Interviewer: How does a small helical binder cover a surface where aromatic rings and methionines lie among charged side chains? That is the problem posed by this TipAS antibiotic-recognition domain-containing protein from Clostridia.

The target sequence: MKSHETEVRSRWGNTDAYREHEQKTKNYTKEKWTETNDGLMAIFAEFAAVKASGARSDSAEAQALAAKLQAHITENYYTCTGEILAGLGKMYVADERFKNNIDKYGKGTAEFASGAIAIFCGNV

The starting minibinder, 88 residues long: SRRRAVERALREFAEKLSEGKPIEAVALILEAVDEIADDDELFEELLERVLDIIANSPGAAAVLSGAKPNFPEELREFIEEVRERARQ

This is the structural model for those sequences.
Amino acid sequence: MKSHETEVRSRWGNTDAYREHEQKTKNYTKEKWTETNDGLMAIFAEFAAVKASGARSDSAEAQALAAKLQAHITENYYTCTGEILAGLGKMYVADERFKNNIDKYGKGTAEFASGAIAIFCGNV
Amino acid sequence: SRRRAVERALREFAEKLSEGKPIEAVALILEAVDEIADDDELFEELLERVLDIIANSPGAAAVLSGAKPNFPEELREFIEEVRERARQ
Repeated sequence: MKSHETEVRSRWGNTDAYREHEQKTKNYTKEKWTETNDGLMAIFAEFAAVKASGARSDSAEAQALAAKLQAHITENYYTCTGEILAGLGKMYVADERFKNNIDKYGKGTAEFASGAIAIFCGNV
Repeated sequence: SRRRAVERALREFAEKLSEGKPIEAVALILEAVDEIADDDELFEELLERVLDIIANSPGAAAVLSGAKPNFPEELREFIEEVRERARQ
């Protein structure tokens, strides 16, 4: 009996978001997963470029990237509500592992993206 | 060896994450935790590397975050809970 998988599923598998993710991705190939993950990472590279241009987190460019992030997750993983998106933005700066990974595109990218996401979610 | 078992589990974990199967990936880690539960040093290494791999897997992180707010801490606590049960 695989009690570990059952237990993990009971902890993480019963949300609307996770169930939607399983249905939406059940026929994804490995290539599709790579494309989808790469597309997500590319949005952080765009955040870094917008920051480097001197734009602020409340700029039209930064706000468009927050919307693009929400749309990418919604199209490829699960319906990314404003509440979920806000939580992701907080995670990007609260956990040093995520912050450091995002900052590979440029120092301060995670904080810039988190700020843009927070503004985007508050304007709705 | 136990270290080789940890390395195999981490490789399989990363593979399952890349296939969009984070539940199955975590379950593989918990099987390894059962084998090494009495080794403080090896367990801490396993846990840190698991969290590092997830942080470098933004799609898997997005999925887990959608399922659980604060999932990095929730996952750490869950893995520690399983370890403690296995030590008893």

Designer: The structures and outcomes here are all model predictions, untested by experiment. At the start, binder helices 2, 4 and 5 meet nonpolar target residues such as Val8, Trp12, Tyr18 and Phe98, while salt bridges reach the target's Glu7, Arg9, Arg11 and Arg97. Each trial is compared with the baseline, the best design so far.

Interviewer: What does D52E do in helix 3?

Designer: Computed binding stays about level. Binder Asp52 forms a salt bridge with target Arg97, whereas the longer glutamate only grazes it. Keeping a charge does not guarantee keeping its pairing.

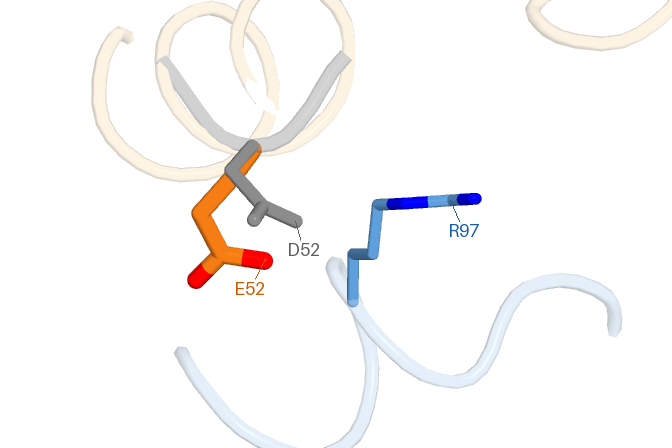
D52E beside target Arg97, with the old side chain gray, the new one orange and target residues blue. Here and below, any dashes link polar atoms that lie close in one sampled model; the discussion ignores those that don't recur across predictions.

Interviewer: And P72N, in helix 5?

Designer: The modelled interface is no better or worse. Binder Pro72 rests against target Met91, while asparagine hydrogen-bonds to target Asp95 instead, perhaps an even exchange. Proline stays.

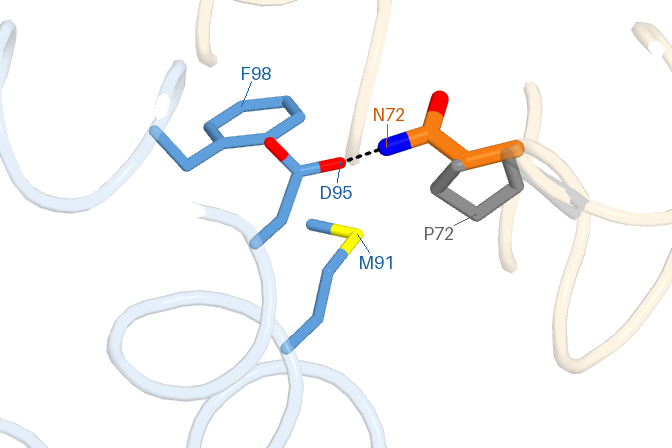
P72N with target Met91, Asp95 and Phe98.

Interviewer: What about S18A in helix 1?

Designer: Computed binding hardly moves. The serine only brushes target Lys30 and Trp33, and alanine brushes just Trp33, so the hydroxyl probably contributes little.

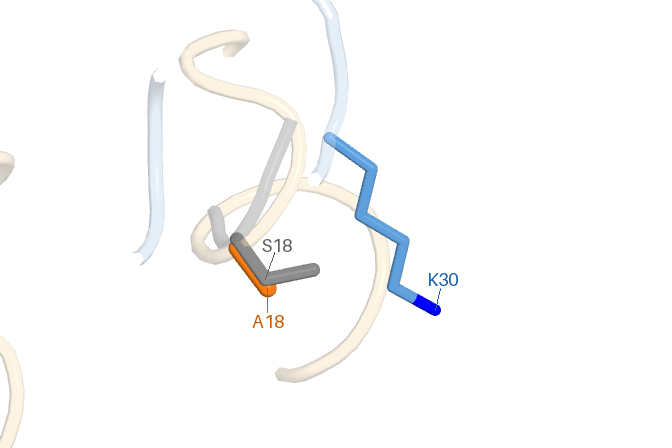
S18A near target Lys30.

Interviewer: How does E81Y fare in helix 5?

Designer: It leaves the modelled interface about as good as before. The glutamate's salt bridge to target Arg11 disappears, and tyrosine makes only glancing contact with target Glu7 and Arg11. That bridge seems dispensable.

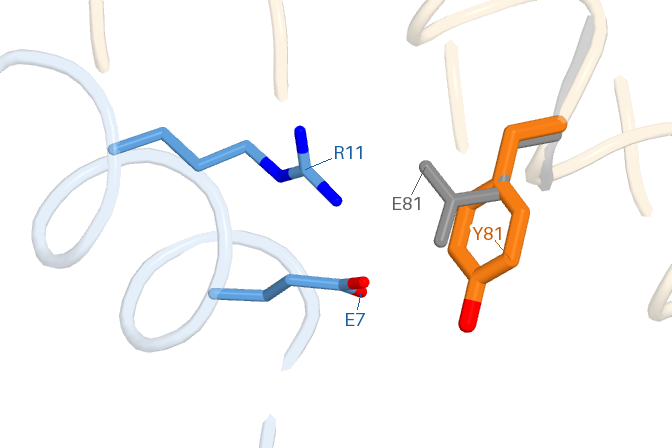
E81Y with target Glu7 and Arg11.

Interviewer: What happens with A27Q in helix 2?

Designer: Computed binding goes down, so the change is dropped. Binder Ala27 sits against target His4 and Glu5, while glutamine lies against Glu5 and Val8. A small side chain may suit the close approach of these helices better than a long polar one.

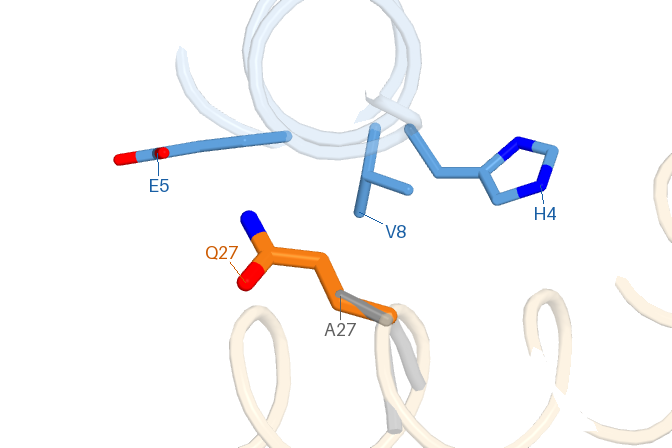
A27Q with target His4, Glu5 and Val8.

Interviewer: And F78I, in helix 5?

Designer: Computed binding holds steady. Isoleucine keeps the phenylalanine's contacts with target Glu7, Val8 and Arg11 but misses Trp12. Binder Leu75 also leaves that tryptophan, while binder Ile23, Phe71 and Glu74 now meet it, which may compensate.

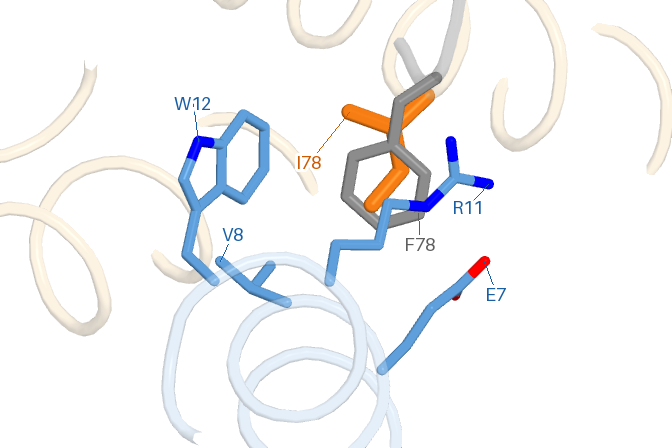
F78I with target Glu7, Val8, Arg11 and Trp12.

Interviewer: Back in helix 3, what does D52G do?

Designer: The modelled interface neither improves nor deteriorates appreciably. Glycine gives up the aspartate's salt bridge and scarcely reaches target Arg97. Together with D52E, this suggests that little depends on that pairing.

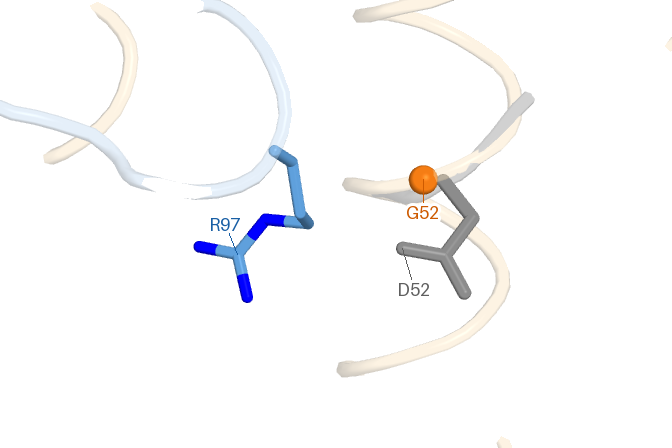
D52G beside target Arg97.

Interviewer: What comes of E19W in helix 1?

Designer: There is no real shift in computed binding. Binder Glu19 has a backbone hydrogen bond with target Trp33, whereas tryptophan leans on target Lys30. Binder Leu17 takes over the bond to Trp33 and binder Glu15 pairs with Lys30, so contacts rearrange without a net benefit.

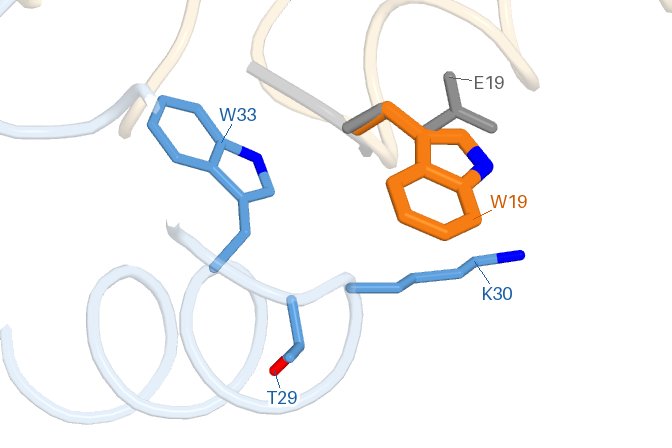
E19W with target Thr29, Lys30 and Trp33.

Interviewer: And L51E, in helix 3?

Designer: Computed binding is much the same. The leucine's packing against target Arg97 becomes a salt bridge, but binder Glu48 loses its own bridge to that arginine. One acid apparently replaces another. The starting design remains the baseline.

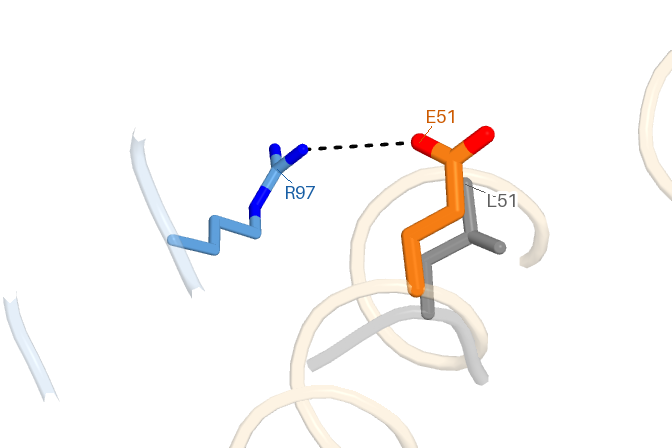
L51E beside target Arg97.

Interviewer: What does G66A do in the loop after helix 4?

Designer: The modelled interface improves, and this becomes the baseline. Glycine only skims target Thr15, Ala17, Tyr78 and Ile84. Alanine settles against Ala17 and Tyr78 and makes a backbone hydrogen bond with Thr15. Nearby, binder Ala67 meets target Tyr18, binder Lys68 hydrogen-bonds to the backbone of target Arg11, and binder Phe71 reaches target Trp12. The added methyl plausibly fills a small gap and steadies the loop, since alanine allows fewer backbone conformations than glycine.

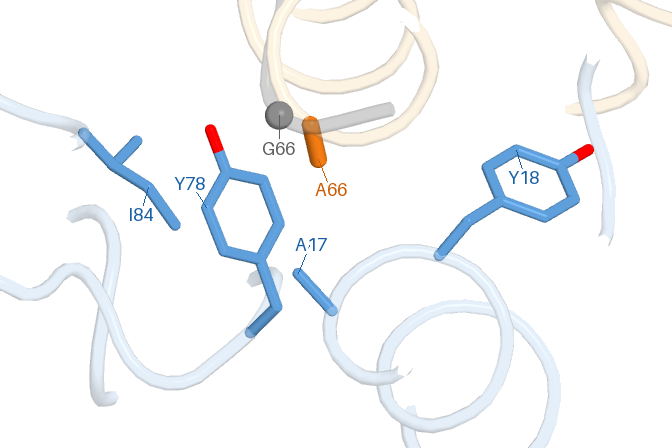
G66A with target Ala17, Tyr18, Tyr78 and Ile84.

Interviewer: How about V63Y in helix 4?

Designer: The modelled interface deteriorates, so valine stays. It nestles among target Tyr18, His21 and Tyr77. Tyrosine gains target Trp33 and Tyr78 but loses Tyr18. Binder Pro58 also parts from target Leu40, and binder Leu64 and Glu74 from target Trp12. The large ring may push its neighbours out of position.

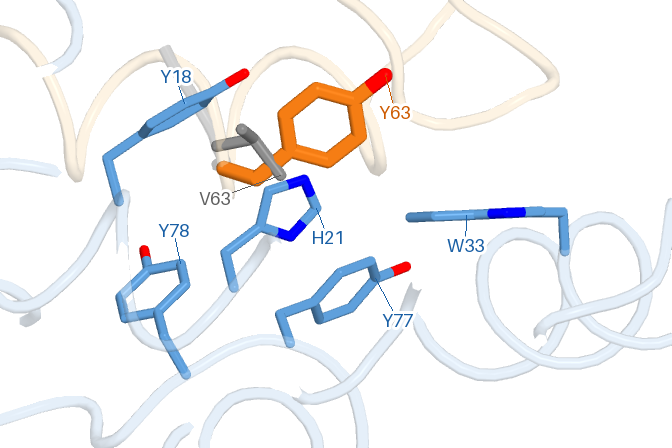
V63Y with target Tyr18, His21, Trp33, Tyr77 and Tyr78.

Interviewer: And L30T, in helix 2?

Designer: Computed binding goes down sharply, and the change is discarded. Leucine lies against target His4, but with threonine the binder adopts a different pose, placing this position against target Trp12. Threonine is shorter, more polar and less favorable in helices, so it may fail to support the original arrangement.

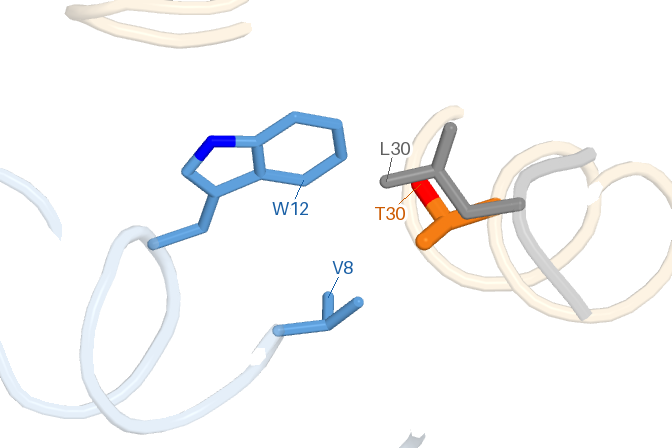
L30T with target Val8 and Trp12, the old binder laid onto the new pose.

Interviewer: What happens with A67S, in the loop after helix 4?

Designer: Computed binding goes up, so A67S joins G66A in the baseline. Alanine contacts target Trp12 and Tyr18, whereas serine merely brushes target Ile84. Binder Leu64 gains a backbone hydrogen bond with target Trp12, and binder Pro72 meets target Asp95 and Phe98. However, binder Ser65 loses target Leu88, and binder Ala66 loses target Thr15 and Ala17. The benefit may come from the loop resettling, but the serine's own contacts don't explain it.

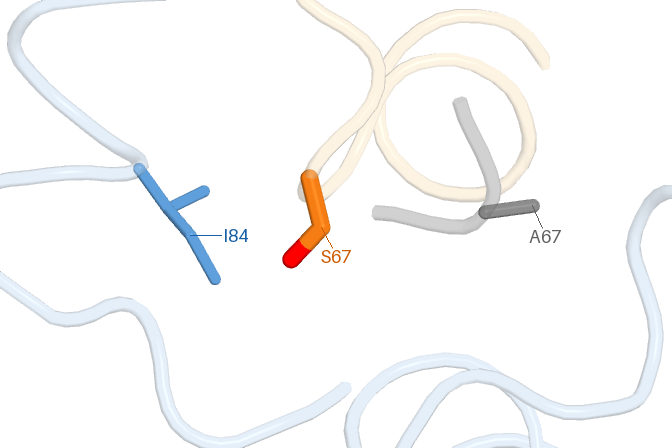
A67S with target Ile84, the old binder laid onto the new pose.

Interviewer: What about V50A in helix 3?

Designer: The modelled interface is essentially unchanged. Neither side chain keeps a consistent contact with the target, and valine is retained.

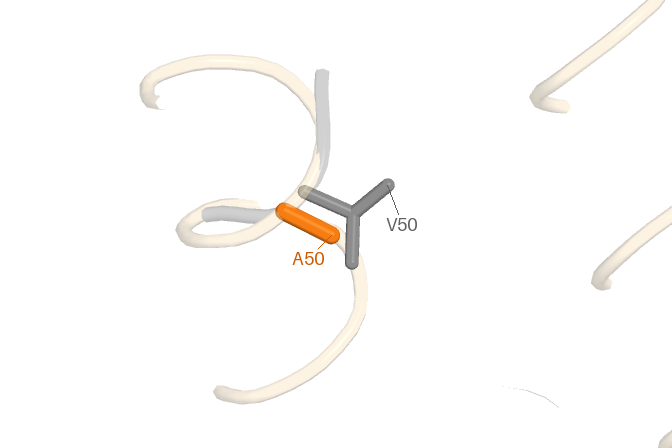
V50A, with no target residue close enough to be drawn.

Interviewer: And P58L, in helix 4?

Designer: Computed binding stays roughly where it is, and so does the baseline. Proline touches target Leu40 and Met41, while leucine reaches Met41, Phe44, Phe98 and Ile102. However, the contacts that binder Leu64 and Pro72 gain with A67S disappear, possibly offsetting the broader packing.

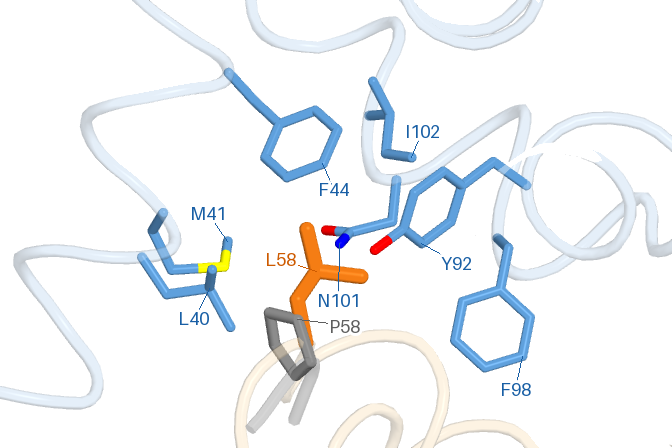
P58L with target Leu40, Met41, Phe44, Phe98 and Ile102 among its neighbours.

Interviewer: What does P72L do in helix 5?

Designer: It makes the modelled interface deteriorate, and is not kept. Leucine meets target Asp95 and Phe98 just as proline does, but binder Leu64 loses its backbone hydrogen bond with target Trp12. Asparagine is tolerated here in the starting design, so the cause may be leucine's shape disturbing the adjoining loop rather than a strict need for proline.

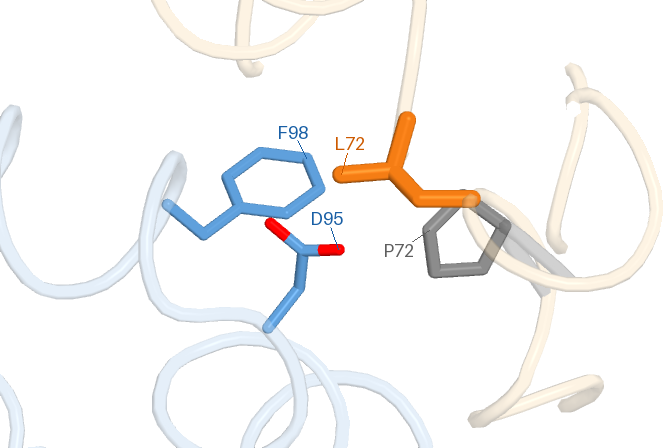
P72L with target Asp95 and Phe98.

Interviewer: Which design is best overall?

Designer: The one carrying G66A/A67S. Its modelled interface improves greatly over the start and is predicted with confidence.

Its sequence: SRRRAVERALREFAEKLSEGKPIEAVALILEAVDEIADDDELFEELLERVLDIIANSPGAAAVLSASKPNFPEELREFIEEVRERARQ

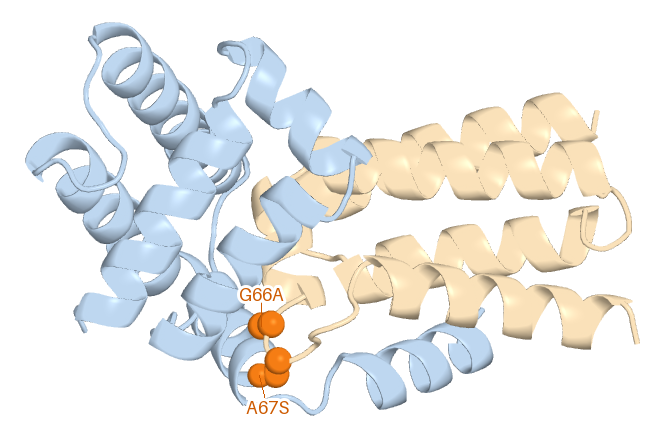
The whole final complex, target pale blue and binder pale orange, with the G66A/A67S side chains as orange spheres.

Interviewer: So what does this target want from a binder?

Designer: The predictions favor nonpolar cover around the target's Val8, Trp12 and Tyr18, supplied by binder Ile23, Val63, Leu64, Leu75 and Phe78, with isoleucine also tolerated at 78. Against target His4, they favor a small side chain at binder position 27 and leucine at 30. In the binder's loop they prefer alanine at 66, against target Tyr78 and Ile84, followed by serine at 67. Binder Pro72 then rests on target Asp95 and Phe98.

Salt bridges to target Arg11 and Arg97 look individually expendable, and larger nonpolar residues at binder positions 19 and 58 bring no predicted gain. The changes to avoid in the binder are glutamine at 27, tyrosine at 63, leucine at 72 and, above all, threonine at 30.